The target was an OsmC family protein from Parachlamydiaceae. Its binding site combined a helical surface, an exposed strand edge and the loops nearby, and the binder was a 65-residue miniprotein with two strands and two helices.

Target sequence: MVKVTVLYTGELHCQVIREDPRAILETDAPLDSGGTGVSFSPTDLMASALATCIATTLALYAQRKNWDVTGMRLEVEKSMTTQPIRRIGNIVIKIQIPQDFSLEQKQALERIAASCPVHHSLHPEVKVELIFCWNN

Starting binder: GYHPVIVRAQGDDDDGEEYEDRYEYEAESYREQLELIAEELAKVMSEEDVELFKEVAEEMWERFL

In silico complex, binder last:
Amino acid sequence: MVKVTVLYTGELHCQVIREDPRAILETDAPLDSGGTGVSFSPTDLMASALATCIATTLALYAQRKNWDVTGMRLEVEKSMTTQPIRRIGNIVIKIQIPQDFSLEQKQALERIAASCPVHHSLHPEVKVELIFCWNN
Amino acid sequence: GYHPVIVRAQGDDDDGEEYEDRYEYEAESYREQLELIAEELAKVMSEEDVELFKEVAEEMWERFL
């Protein structure tokens, strides 16, 4: 079991603290909802959780294969929907890895990338699209 | 629907020609998702590499859940 404390600090800001081991993050409401836009919104955190899960899975597999993926960059776009209620509808993640890989390595990474259970903690109709942009 | 995934890829291959790839799936559960990914991976990787993927997937979620 993991315990997290959430403190409301005013102006639609929250501080989130996990004690063991200690980690801290801050949230805000979106600008269009009265927030300042300084920090992540709650649904930004959900999209970020998916992207970091994917990045970590790729990195761990690469580590076990002694493939270098240092500098991997994920650009994440979150879109809202109203069906059946307002929720995250789509998350599109563009993935760039700077190293030059063989065709076999590219195909493996493309298949492994979607093995993230965070997606299954989201609404079942959230569509995830991963776009690998390879440069030789 | 149930956790739909589309994966697309583009760029150049080893010969400098345009590289494209695409696959998609959906799964009712995480375990089903892992089996579908393993099936796709088996088309391009050895059985040893498919088993490594399964080990990585289990280690990943034990450490982040």

All structures and binding outcomes described here came from computation, and none was measured in an experiment.

In the starting complex, the binder's first strand paired with the target's strand edge through backbone hydrogen bonds to V128, L130 and F132. Its first helix lay along the target from Q107 to H120, and its second helix reached the target helix spanning C53 to K65. Each variant carried one mutation in the binder and was compared with the baseline, the best design up to that point.

## Variant 1: position 40

Changing E to M at position 40 made computed binding go down sharply. E40, in the binder's first helix, had rested against target R111, and with methionine the binder could not be placed reliably. An acidic side chain complements arginine's positive charge, so a neutral replacement may have removed a useful attraction. The starting design remained the baseline.

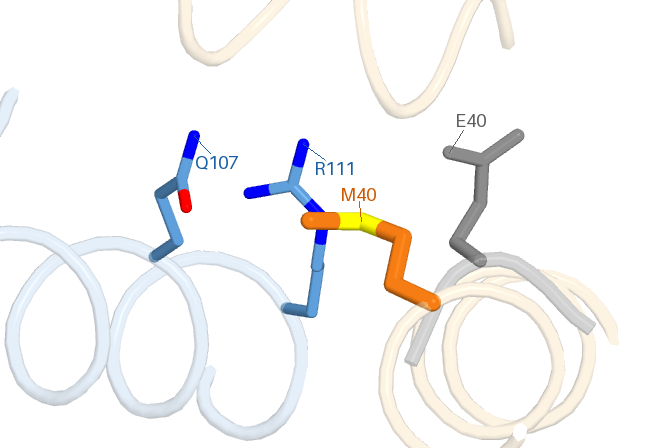
E to M at position 40, overlaid on the earlier pose near target Q107 and R111, with the old side chain gray, the new one orange and target residues blue. In every panel, a dashed line is a polar contact in that particular model; the discussion ignores those that don't recur across predictions.

## Variant 2: position 37

The mutation I to V at position 37 was computed to be strongly unfavorable and was not kept. I37, in the first helix, had sat against target A114 and S115, while the valine variant had no well-defined binding position. Valine is one carbon smaller and perhaps could not fill the space over these small target residues.

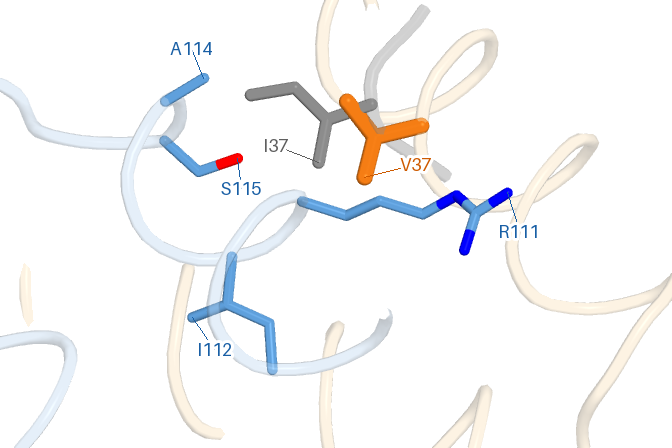
I to V at position 37, with target R111, I112, A114 and S115.

## Variant 3: position 7

With V to L at position 7, the design ranked far worse, and valine stayed. V7 projected from the first strand toward target E110, L130 and F132, but the leucine complex was too uncertain to interpret. Valine branches close to the backbone and suits strands, so the longer leucine may have crowded this spot or loosened the strand pairing.

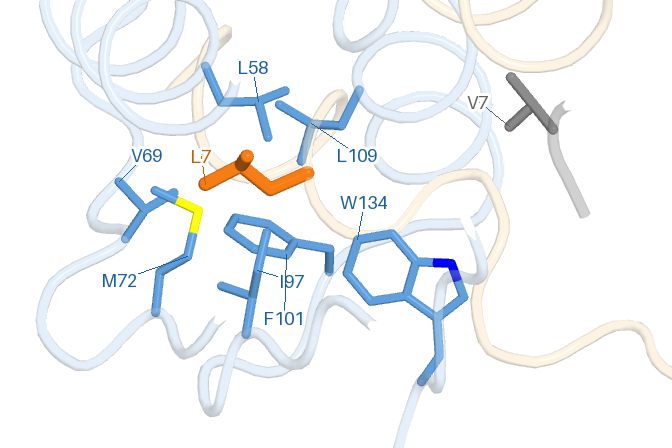
V to L at position 7, overlaid on the earlier pose, with target residues including F101, L109 and W134.

## Variant 4: position 33

The change from Q to P at position 33 was predicted to diminish binding greatly. Q33, in the first helix, had hydrogen-bonded to the backbone of target A114 and to H120, against which it also lay. No dependable complex emerged for the variant, which was dropped. Proline lacks both glutamine's polar side chain and a backbone NH, so it probably sacrificed those bonds and strained the helix too.

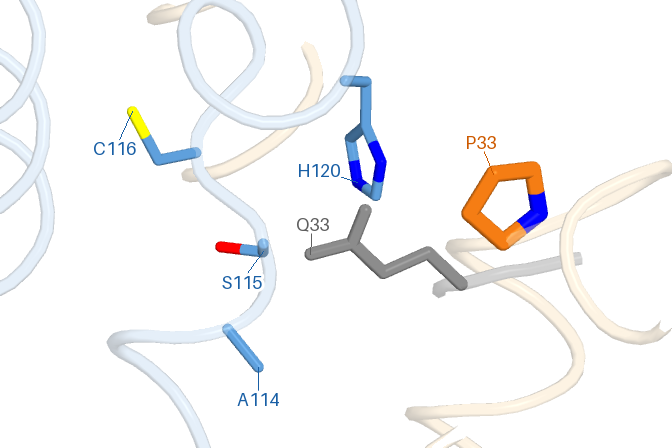
Q to P at position 33, with target A114, S115, C116 and H120.

## Variant 5: position 60

Computed binding went down steeply with M to H at position 60, leaving the baseline unchanged. From the second helix, M60 had nestled among target C53, T56, T57 and L60. With histidine, the binder's placement was uncertain. A flexible, nonpolar methionine can mold itself to such a surface, whereas a rigid, polar ring plausibly could not.

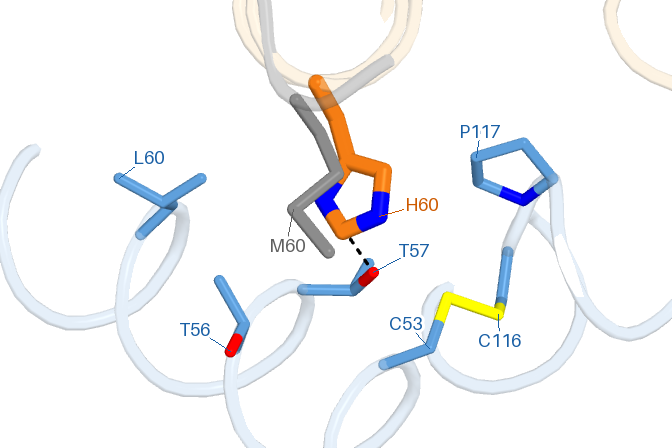
M to H at position 60, with target C53, T56, T57, L60, C116 and P117.

## Variant 6: position 5

The variant with V to L at position 5 ranked worse and was set aside. V5, in the first strand, had only grazed target A114, H119 and V128, and leucine gave no trustworthy arrangement to compare. Such light contacts did not explain the loss, although leucine's weaker preference for strands may have contributed.

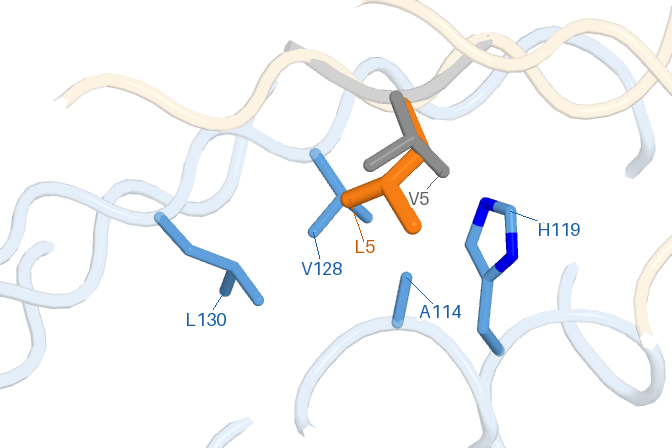
V to L at position 5, with target A114, H119, V128 and L130.

## Variant 7: position 6

Mutating I to R at position 6 was computed to be highly unfavorable, so isoleucine was retained. I6 had formed backbone hydrogen bonds with target V128 and L130 and leaned on E129. Arginine might have been expected to pair with that glutamate, yet the variant found no clear binding position. One possibility is that isoleucine's support for the strand mattered more than an added opposite charge.

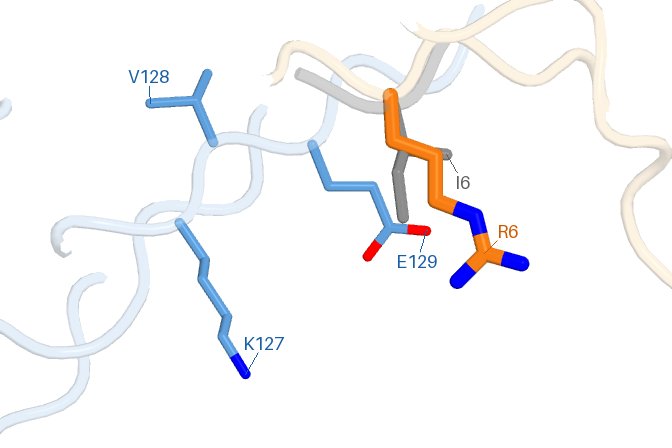
I to R at position 6, with target K127, V128 and E129.

## Variant 8: position 37

Changing I to F at position 37 was predicted to diminish binding severely. The fit of I37 against target A114 and S115 gave way to an unresolved complex, and the variant was discarded. The aromatic ring may have been too bulky here. Since the smaller valine had also fared poorly, the position seemed to tolerate only a narrow range of shapes.

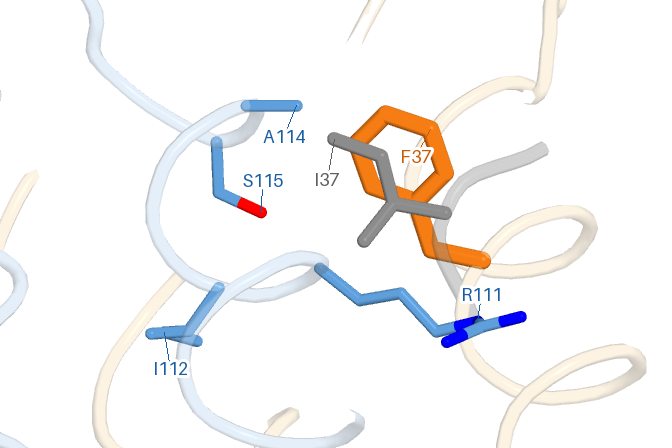
I to F at position 37, with target R111, I112, A114 and S115.

## Variant 9: position 41

The mutation L to F at position 41 sent computed binding far down and was not carried forward. L41, a helical turn beyond binder I37, had fitted among target A108, R111 and I112. Phenylalanine left no credible interface to inspect. It preserved the nonpolar character, which suggested that its larger, flatter shape was the difficulty.

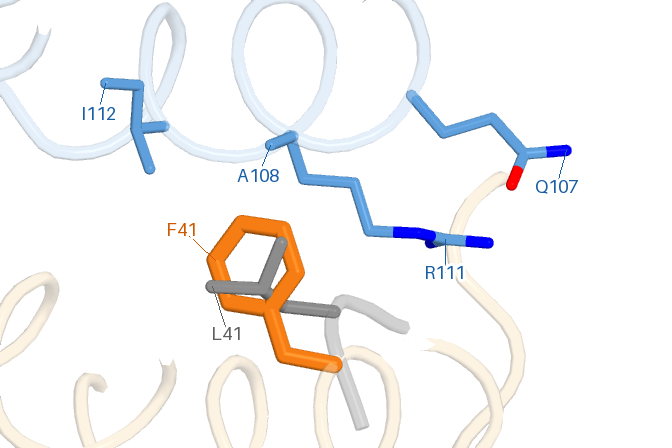
L to F at position 41, with target Q107, A108, R111 and I112.

## Variant 10: position 37

With I to M at position 37, the design ranked far below the baseline, which stood. Isoleucine had covered target A114 and S115, whereas the methionine variant could not be positioned with any certainty. A smaller, a bulkier and now a more flexible side chain had all ranked much worse, pointing to a need for isoleucine's particular branched shape.

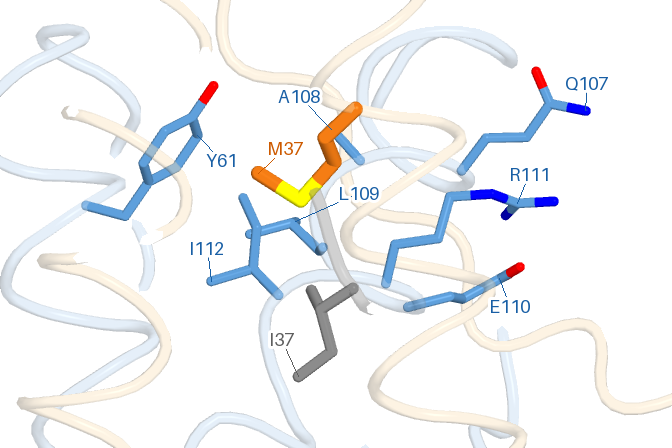
I to M at position 37, overlaid on the earlier pose, with target Y61 and Q107 through I112.

## Variant 11: position 27

The change from A to N at position 27 was computed to be very unfavorable, and alanine stayed. A27, in the loop leading into the first helix, had only brushed target H120, and the variant's bound arrangement was unclear. That faint contact did not account for so large a loss, though a bigger polar residue might have disturbed the binder's own loop.

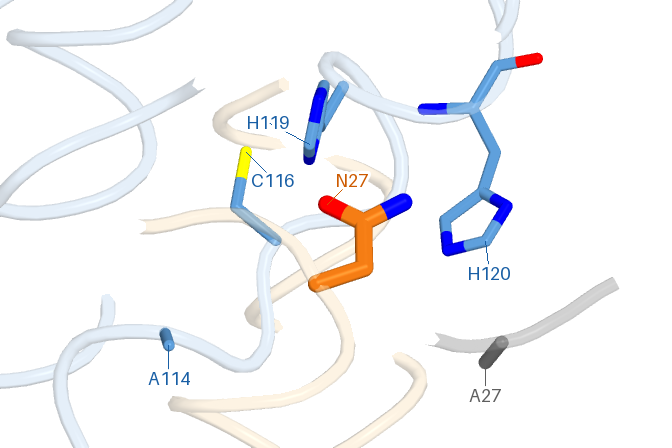
A to N at position 27, overlaid on the earlier pose, with target A114, C116, H119 and H120.

## Variant 12: position 61

Computed binding went down heavily with W to A at position 61, and the mutation was rejected. W61, in the second helix, had lain against target P117, while the alanine variant lacked a reliable docking position. Aromatic rings stack well on proline, and alanine's methyl group presumably could not replace that broad surface.

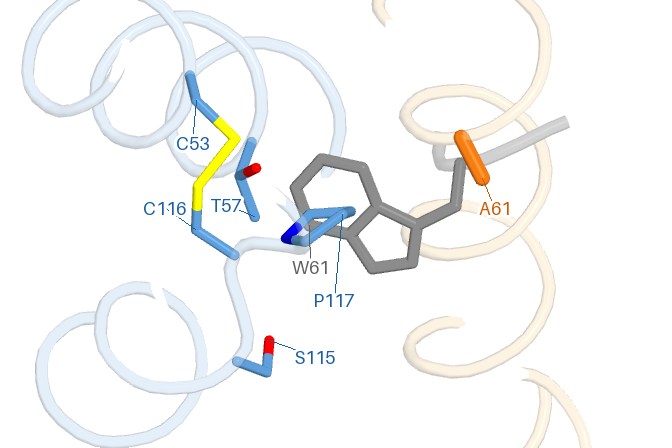
W to A at position 61, with target C53, T57, S115, C116 and P117.

## Variant 13: position 41

Mutating L to Y at position 41 was predicted to diminish binding substantially, so the starting design was still the baseline. Leucine's contacts with target A108, R111 and I112 had no dependable counterpart in the variant. Tyrosine and phenylalanine had now fared alike, suggesting that the ring, with or without a hydroxyl, was too large for the space.

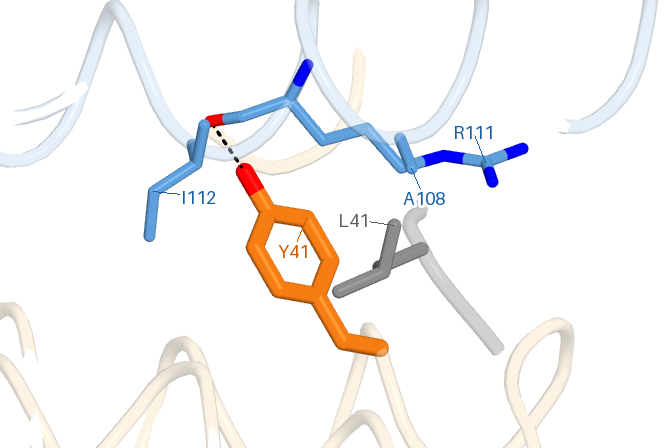
L to Y at position 41, with target A108, R111 and I112.

## Variant 14: position 12

The mutation D to E at position 12 was predicted to boost binding greatly, and this variant became the baseline. D12, late in the first strand, had made backbone hydrogen bonds to target K106 and N136 and rested against N136. E12 kept only the bond to K106. Elsewhere, binder V5 gained contact with target L130 and binder D13 with target L103, while binder Y30 lost its hydrogen bond to the backbone of target S115.

Glutamate carries the same charge as aspartate but is generally better tolerated in strands. The residue's own contacts did not explain the gain, which may have come from the whole strand settling more closely against the target.

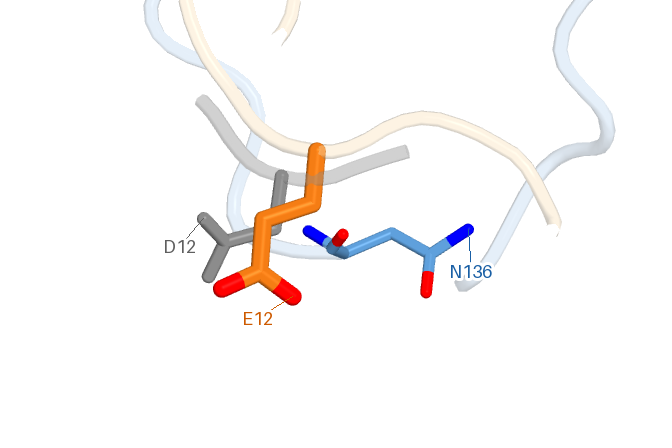
D to E at position 12, with target N136.

## Variant 15: position 40

With E to D at position 40, computed binding went up, and the mutation joined E12 in the baseline. In the previous baseline, E40 had both lain against target R111 and made a backbone hydrogen bond to it. D40 retained just the bond.

On the binder's second strand, Y19 traded close contact with target E110 for contact with K106 and a hydrogen bond to W134, while binder D21 gained a hydrogen bond to target Q107. Binder R8 lost contact with target I131, and binder Q33 lost its bond to the backbone of target A114. Together with the methionine result, this suggested that negative charge near R111 mattered more than side-chain length.

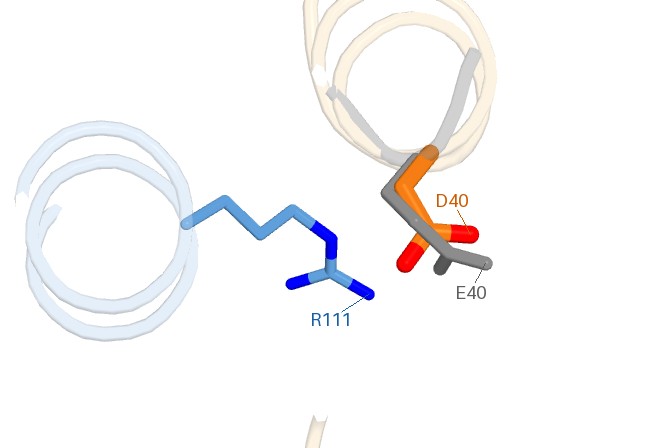
E to D at position 40, with target R111.

## Variant 16: position 34

Changing L to V at position 34 was computed to be favorable, and it was carried forward with E12 and D40. Both residues at this first-helix position made only glancing contact with target S115. The new contact appeared elsewhere, between binder M60 and target P117. The smaller side chain may have let the binder's helices shift against each other, so any benefit was probably indirect.

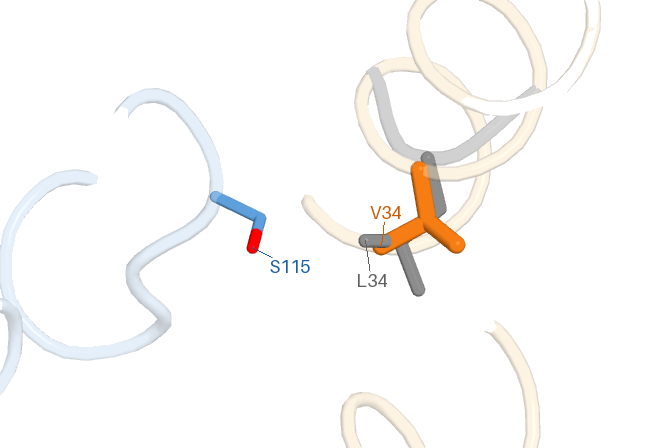
L to V at position 34, with target S115.

## Variant 17: position 2

The variant with Y to K at position 2 ranked about the same as the baseline and was not adopted. Near the binder's N terminus, either residue merely skimmed target P124. Binder H3 lost its backbone hydrogen bond with P124, and binder P4 lost contact with target V126 and K127. Meanwhile, binder Q33 regained its bond to the backbone of target A114, and binder D49 came to rest against target K65. These shifts may have roughly canceled.

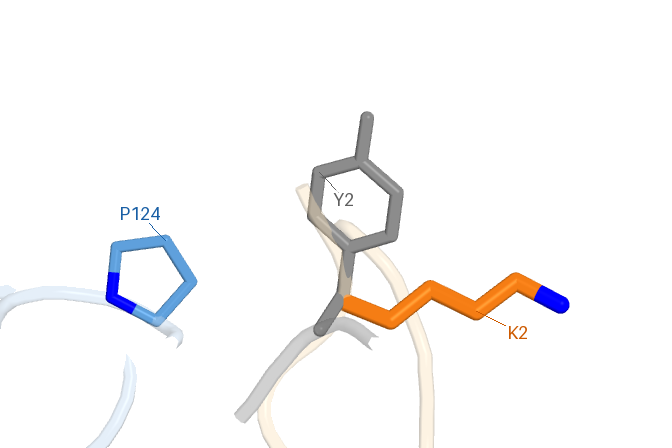
Y to K at position 2, with target P124.

## The best design and what the predictions favored

The best design overall was variant 16, which combined D to E at position 12, L to V at position 34 and E to D at position 40. It ranked far better than the start, and its interface was predicted with confidence.

Final binder: GYHPVIVRAQGEDDDGEEYEDRYEYEAESYREQVELIAEDLAKVMSEEDVELFKEVAEEMWERFL

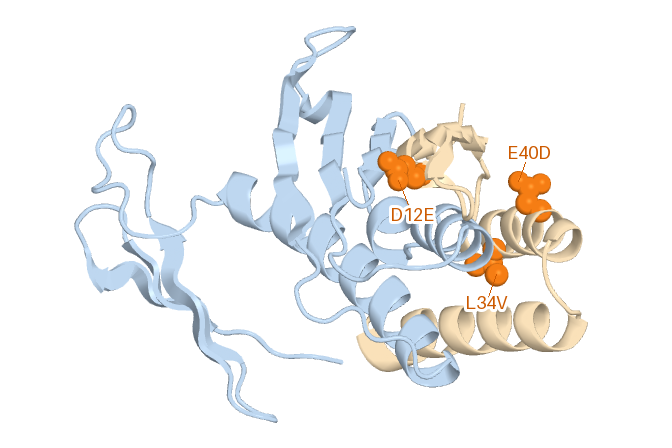
The final complex, with the target pale blue, the binder pale orange and the side chains that differ from the start as orange spheres.

The predictions favored a binder that extended the target's sheet, using the backbones of binder P4, I6, R8 and Q10 to pair with the target from V128 to W134. Side chains branched near the backbone suited binder positions 5 to 7, R8 formed a salt bridge with target E129, and glutamate was preferred to aspartate at binder position 12. On the second strand, binder Y19 and Y23 supplied aromatic surface and hydrogen bonds around target K106, E110 and R111.

Against the target's helices, the predictions favored closely fitted nonpolar side chains: isoleucine at binder position 37, leucine at 41, methionine at 60 and tryptophan at 61, the last two meeting target P117. Around these sat glutamine at 33, valine at 34 and an acid, preferably aspartate, at 40. Binder D49, E55 and E59 complemented the positive charges of target K65 and R64.

The changes to avoid, by these predictions, were aromatic rings at binder positions 37 and 41, other reshaping of I37, longer side chains at 5 to 7, asparagine at 27, proline at 33, methionine in place of the acid at 40, a polar ring at 60 and loss of the large ring at 61. The favorable mutations all preserved side-chain chemistry and adjusted length by one carbon at positions with little direct contact, leaving the closely fitted residues in place.